# Mutating a nanobody against a Mesorhizobium DUF6894 protein

The target was a DUF6894 domain-containing protein from Mesorhizobium.

Target sequence: MPVFFFDIQDGKTRSPDTEGTEYLGIAEAQADAIRMLVAIAQDEWHDGVKSALAVQVYDDKHRPVVAAKIDCAVTVYDGPLRAN

Starting nanobody, numbered sequentially along the chain: EVQLLESGGGEVQPGGSLRLSCAASGFLFRIKAVSWYRQAPGKQREWVSTIDFVGTITYAESVKGRFTISRDNAKNTLYLQMSSLRAEDTAVYYCAKIAKNPRPSLYSGSGADHWGQGTLVTVKP

Modelled complex:
Amino acid sequence: MPVFFFDIQDGKTRSPDTEGTEYLGIAEAQADAIRMLVAIAQDEWHDGVKSALAVQVYDDKHRPVVAAKIDCAVTVYDGPLRAN
Amino acid sequence: EVQLLESGGGEVQPGGSLRLSCAASGFLFRIKAVSWYRQAPGKQREWVSTIDFVGTITYAESVKGRFTISRDNAKNTLYLQMSSLRAEDTAVYYCAKIAKNPRPSLYSGSGADHWGQGTLVTVKP
């Protein structure tokens, strides 16, 4: 099966994947790239994570094949009624 | 470097319970499938259970309903809760990292490539 490499960026930390992961094809690797970001965000963002999460996926010839990113932004307003 | 350190083994009476732990380091635990294996005296090492990075779990038929695998990704730790223990469960239990991290429920890919030192579980007669 083809091998893909996942290079994860969590704001302050880069976590390159030197082992790779076997998938049936790129569509399966892409789906898991998205699942990885969601899983990391669920584990880390419950404490108010400030950094974007990203993954770059490479094939076995070191070509980039997928890039994925997840961001979270929060706006807190003063109250239920506007002063204007 | 990959390190896997098992703990929680010991002696237990038949029908008893134990919880095994495996502390992992040196790899991206969060995105890898991890497994428990065991080796009884005089036998080949056998697969017990696997959990992948999205939480999909599989068990060997001989332990279904009695053993529960789980993971704590914040602590880089794999667990095996064993209950209703029997004499045939006596073995050294090993934590393992699955090579190239296939989702074992979806693929027949590479098996374990790194092992811990093991922890002995003895179920008394």

All structures and changes in binding described here were predicted, and none was measured.

## 1. R30->D

With R30->D, the nanobody was predicted to underperform the starting design. In CDR1, R30 had rested against target A39 and I40 and formed a salt bridge with target D43. The mutant could not be placed reliably, perhaps because the short aspartate offered little packing and brought a negative charge toward D43. The starting sequence remained the working design.

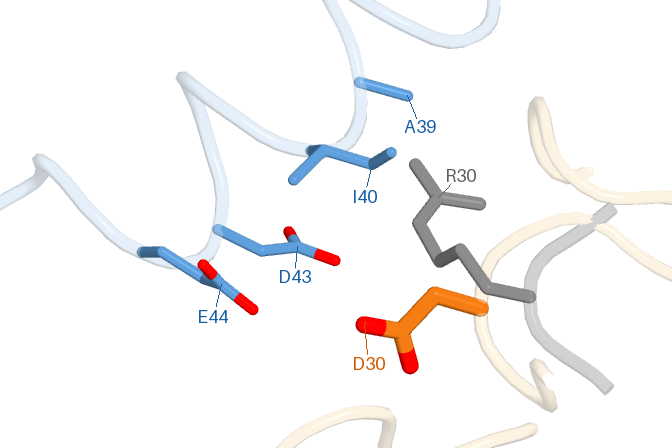
R30->D near target A39, I40, D43 and E44, with the old side chain gray, the new one orange and target residues blue. Here and below, any dashes link polar atoms that lie close in one sampled model; the description keeps to bonds found in a majority of the models.

## 2. F53->Y

Our model estimated that F53->Y diminished binding. F53, in CDR2, had lain against D32, R35 and M36 on a target helix. Tyrosine added only a hydroxyl, yet no dependable complex emerged, suggesting little tolerance for extra length or polarity at the ring's tip.

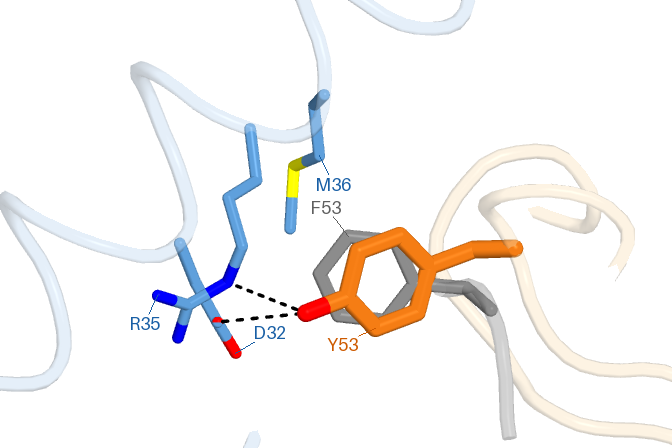
F53->Y beside target D32, R35 and M36.

## 3. F53->E

The predicted consequence of F53->E was weakened binding. Glutamate replaced the aromatic surface with a charge that target D32 might repel, although the mutant's position was too uncertain to confirm this. F53 stayed.

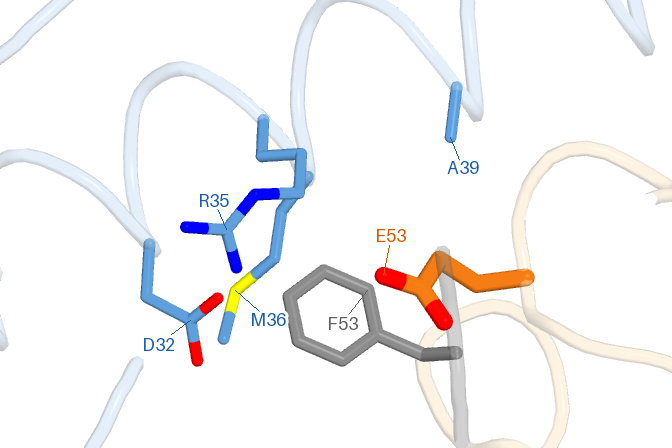
F53->E with target D32, R35, M36 and A39.

## 4. R103->Y

With R103->Y included, binding was expected to track the working design closely. R103, in CDR3, had formed a salt bridge with target D32 while sitting near the like charge of target R35. Tyrosine made no lasting contact, so an attraction and a repulsion may have disappeared together. Binder K32 also lost its salt bridge with target E19. The mutation was not kept.

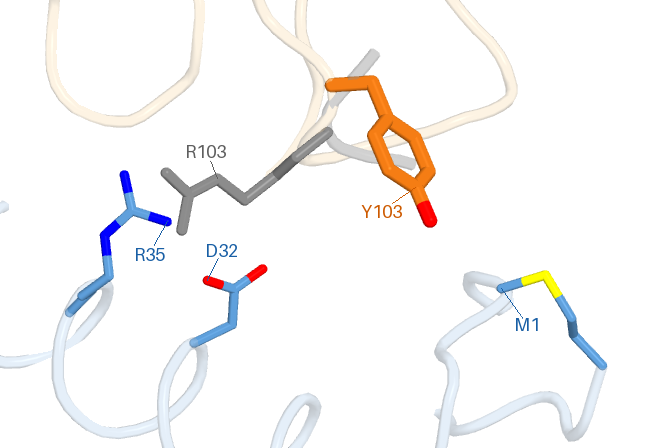
R103->Y near target M1, D32 and R35.

## 5. K32->I

The model estimated that K32->I reduced binding. This CDR1 lysine had paired with E19 in an acidic target loop, and the mutant had no convincing bound arrangement. Isoleucine, whose side chain offers neither charge nor hydrogen bonds, probably suited that polar surface poorly.

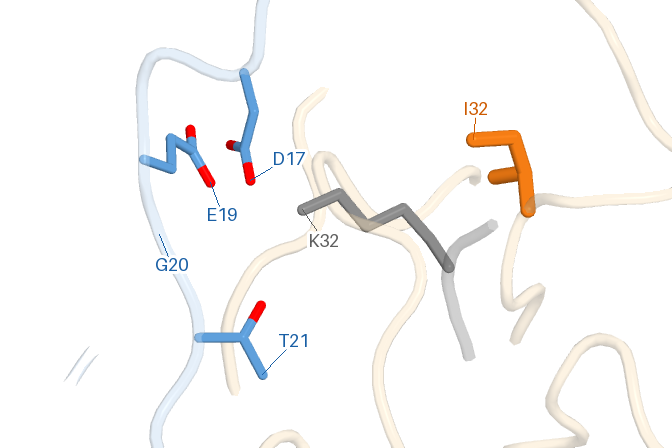
K32->I beside target D17, E19, G20 and T21.

## 6. K97->R

The computed result of K97->R was preserved binding. Arginine maintained this CDR3 position's salt bridge with target E19 and added packing against it. Binder K32 exchanged its E19 bridge for a hydrogen bond to target T21, while a backbone hydrogen bond with target E22 passed from binder K100 to A99. These trades apparently balanced, and the working design retained K97.

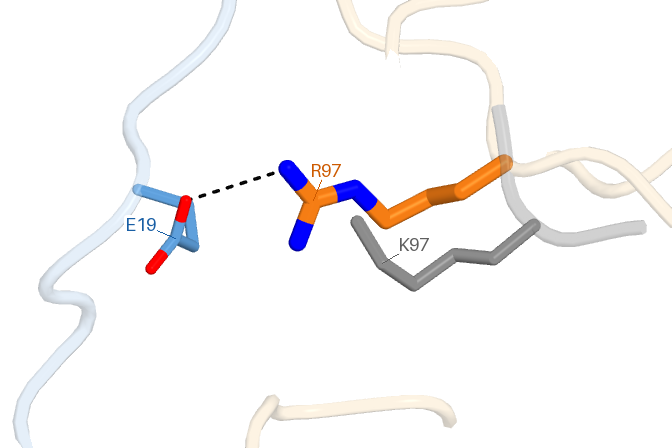
K97->R next to target E19.

## 7. R30->T

A nanobody carrying R30->T was predicted to bind less well than the working design, and its placement was uncertain. Threonine introduced no negative charge, so repulsion alone could not explain both R30 mutants. The loss of arginine's reach across target A39 and I40 to D43 was a likelier common cause.

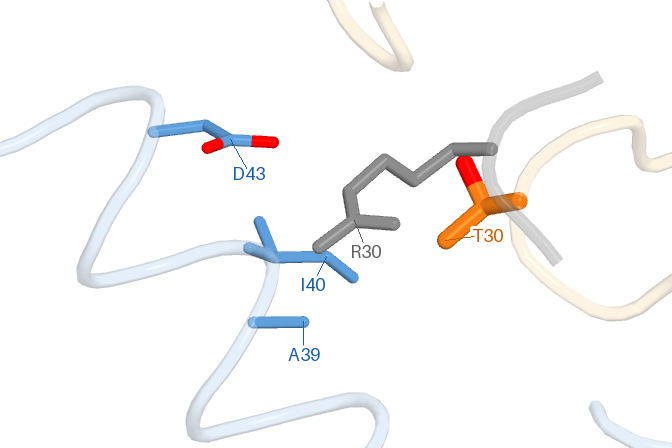
R30->T near target A39, I40 and D43.

## 8. V54->A/N101->G/P102->V

Our model estimated that V54->A/N101->G/P102->V boosted binding, and this mutant became the working design. In CDR2, V54 had pressed against target R35, whereas alanine only grazed R35 and A39. In CDR3, N101 had merely brushed target T21, but glycine formed backbone hydrogen bonds with target G20 and E22. Position 102 kept a faint contact with T21 and lost one with E22.

The nanobody shifted, bringing its R103 against target T21 and Y23, while its K100 left E22 for E19. Adding glycine and removing proline may have freed the loop to align with the target backbone, but no single mutation could be credited.

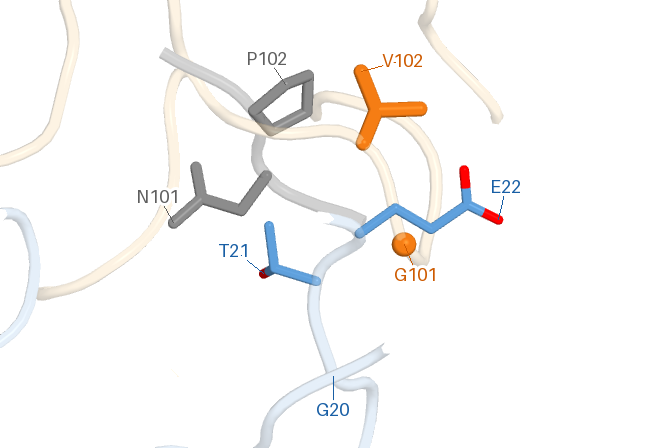
N101->G/P102->V near target G20, T21 and E22, with the old binder superimposed on the new pose.

## 9. L28->T

The predicted effect of L28->T was weaker binding. This CDR1 leucine had leaned on S15 in a target strand, whereas threonine hydrogen-bonded to the backbone of target P16. The polar contact apparently did not repay the lost packing.

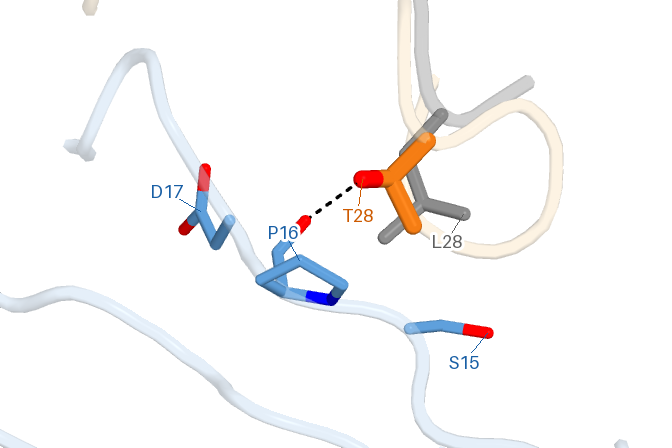
L28->T beside target S15, P16 and D17.

## 10. F53->E

With F53->E added to the updated working design, predicted binding fell far behind. Again no reliable complex was obtained, suggesting that the remodelled CDR3 could not compensate for removing the ring from target D32, R35 and M36.

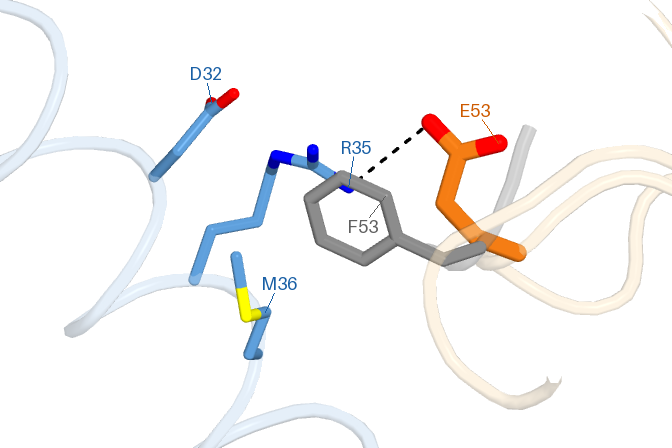
F53->E near target D32, R35 and M36.

## 11. L28->R/F53->T/V102->T

The model estimated that L28->R/F53->T/V102->T greatly diminished binding. Polar side chains replaced the leucine on target S15, the phenylalanine on the helix and the valine near target T21, and the new contacts could not be assigned with confidence. Earlier mutants made positions 28 and 53 plausible causes, but the effects could not be separated.

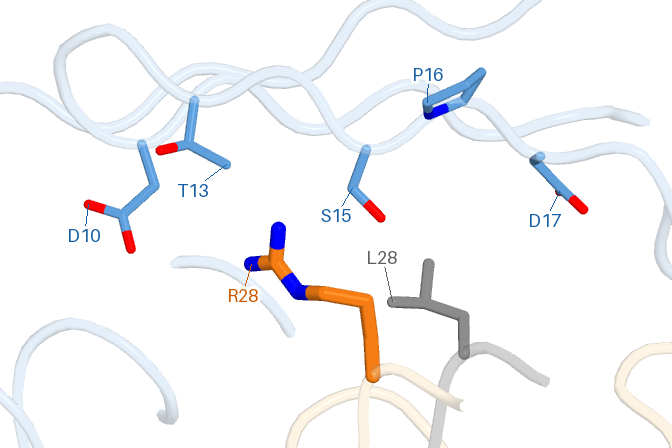
L28->R among target D10, T13, S15, P16 and D17.

## 12. R30->H

The computed consequence of R30->H was much weaker binding. Besides its packing and its bridge to target D43, R30 had by now gained a hydrogen bond to the backbone of target A39. Histidine, shorter and mostly neutral, probably could not span these partners, and the mutant lacked a well-defined binding mode.

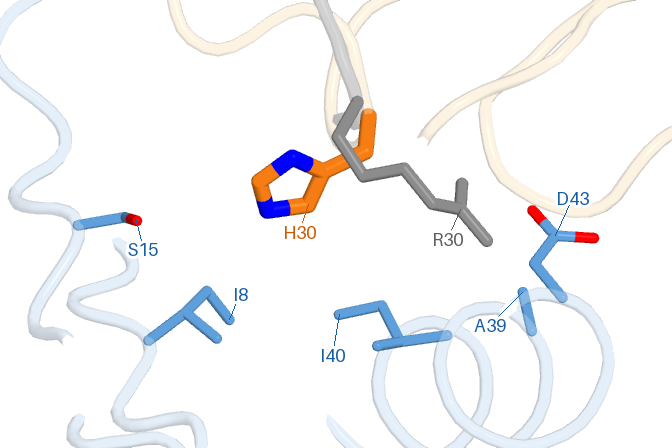
R30->H with target I8, S15, A39, I40 and D43.

## 13. R103->S

With R103->S, the nanobody was predicted to outbind the working design by a wide margin, and replaced it. Arginine had contacted target T21 and Y23 and bridged to target D32, while serine held no steady contact.

The nanobody repositioned. Its K32 traded the bridge with target E19 for one with D17 and hydrogen-bonded to the G20 backbone, and its framework residue V2 settled against E19. Binder K100 left E19, and G101 lost its bond to G20. Since bulky tyrosine had brought no gain in the starting design, serine's small size may have permitted a better overall fit.

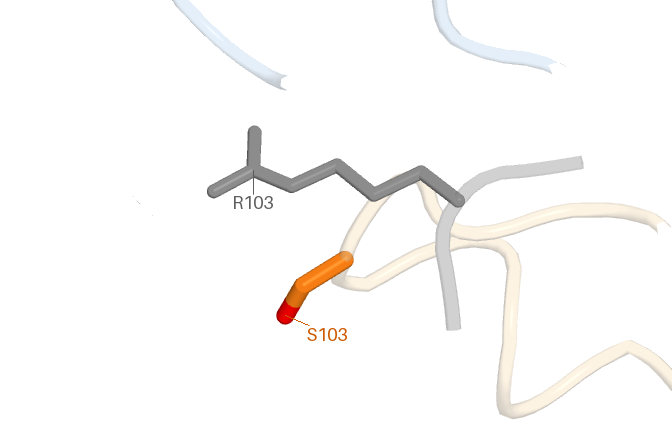
R103->S, with the old binder superimposed on the new pose and no target residue close enough to draw.

## 14. A54->V

Our model estimated that A54->V sharply reduced binding. Both side chains only skimmed target R35 and A39, so the contacts did not explain the loss. This reversal did isolate one mutation from mutant 8, supporting alanine in the current background, and A54 stayed.

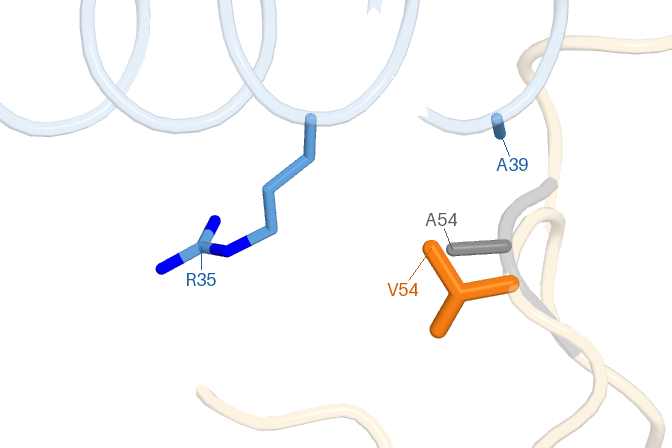
A54->V beside target R35 and A39.

## 15. I31->H

The predicted result of I31->H was greatly weakened binding. In CDR1, I31 had nestled against target I8, D17 and M36; histidine kept only I8 and M36. Binder V2 and K97 also lost packing against target E19, as did R30 against target A39. A flat, polar ring probably fitted this largely hydrophobic spot less well than branched isoleucine.

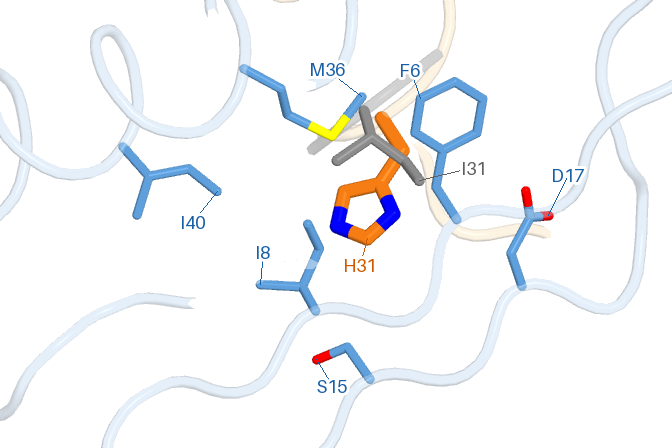
I31->H among target F6, I8, S15, D17, M36 and I40.

## 16. L28->N/I57->T/S103->R

With L28->N/I57->T/S103->R, binding was expected to fall well short of the working design. Asparagine exchanged leucine's packing against target S15 and D17 for a hydrogen bond to the P16 backbone. Position 57, in CDR2, made no stable contact either way, and R103 regained target T21, Y23 and D32.

The nanobody shifted, restoring its K32 bridge to target E19 but losing packing from V2, R30 and I31. Earlier results implicated positions 28 and 103, though their shares remained unknown.

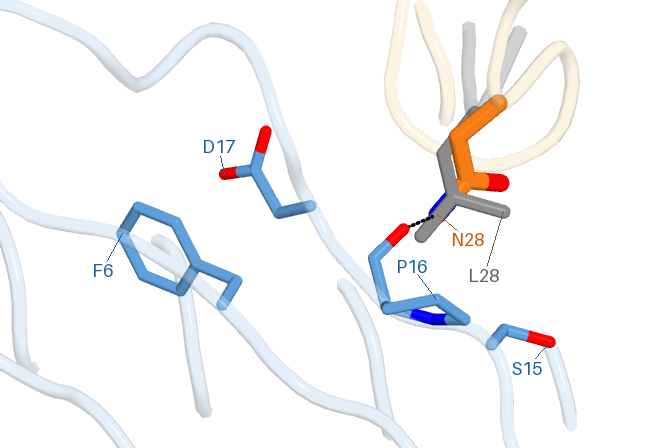
L28->N near target F6, S15, P16 and D17.

## 17. F27->T

The model estimated that F27->T cut binding severely. F27, in CDR1, had hardly reached target E19, while threonine lay against target S15 in a shifted complex. Binder L28 lost S15 and D17, and R30 gained salt bridges with target D10 and E44 but lost its bond to the A39 backbone. Phenylalanine may therefore have served mainly to shape CDR1.

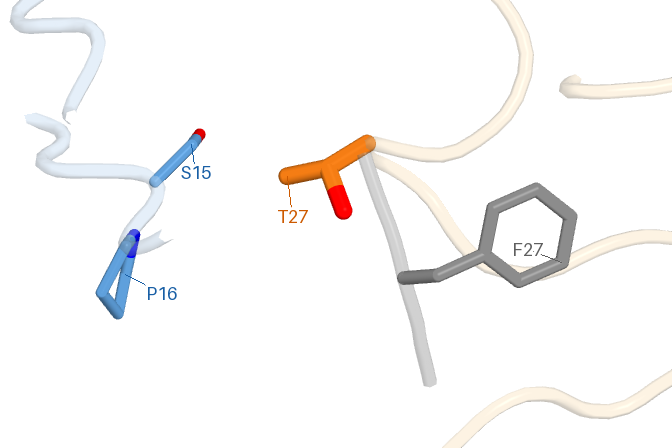
F27->T near target S15 and P16, with the old binder superimposed on the new pose.

## 18. T58->Y

The predicted consequence of T58->Y was strengthened binding, and the mutation joined the working design. Neither residue at this CDR2 position touched the target consistently. Elsewhere, binder K32 moved its hydrogen bond from the backbone of target G20 to that of E19 and gained packing there, while binder V102 met target M1. The benefit seemed indirect, and the contacts did not reveal how it arose.

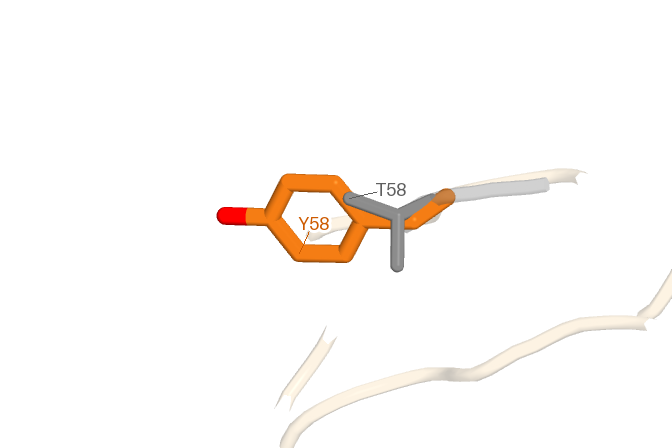
T58->Y, with no target residue close enough to draw.

## 19. F27->H

With F27->H, the nanobody was predicted to bind far less well than the working design. Where phenylalanine had only grazed target E19, histidine contacted target S15 and hydrogen-bonded to the P16 backbone. As with threonine, binder L28 lost S15 and D17, and R30 gained target D10 and E44 while losing its A39 hydrogen bond. Even a smaller aromatic ring apparently could not preserve the loop's arrangement, so F27 stayed.

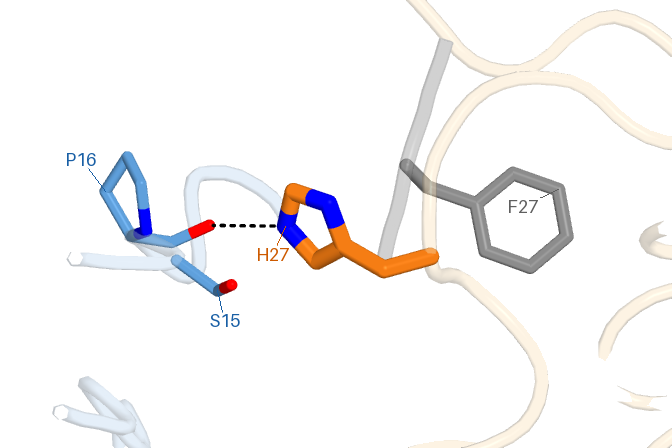
F27->H near target S15 and P16, with the old binder superimposed on the new pose.

## The resulting design

Mutant 18 was the best overall, carrying V54->A/T58->Y/N101->G/P102->V/R103->S. It was predicted to bind far better than the start, and its interface was modelled with confidence.

Final sequence: EVQLLESGGGEVQPGGSLRLSCAASGFLFRIKAVSWYRQAPGKQREWVSTIDFAGTIYYAESVKGRFTISRDNAKNTLYLQMSSLRAEDTAVYYCAKIAKGVSPSLYSGSGADHWGQGTLVTVKP

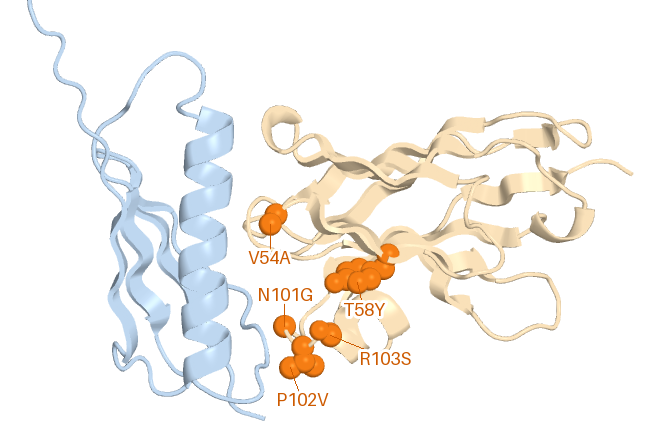
The whole final complex, with the target pale blue, the binder pale orange and side chains that differ from the start as orange spheres.

## What this target wants from a binder

In CDR1, the predictions favored hydrophobic L28 against target S15 to D17, branched I31 against target I8 and M36, and long, positive R30 reaching target D43. They also favored F27, probably as structural support. In CDR2, they preferred phenylalanine at 53 against the helix, small alanine at 54 and tyrosine at 58, with binder D52 pairing with target R35 in the final model.

Along the acidic target loop, the favored design placed positive K32 and K97 by D17 and E19. The backbone of binder A99 and G101 bonded to target E22, hydrophobic V102 covered target M1, Y23 and L24, and position 103 held a small serine.

The predictions argued against shortening R30, making position 32 hydrophobic, putting polar residues at 27, 28, 31 or 53, and restoring V54 or R103. Extra hydrogen bonds or salt bridges did not rescue predicted binding when CDR1 packing was lost.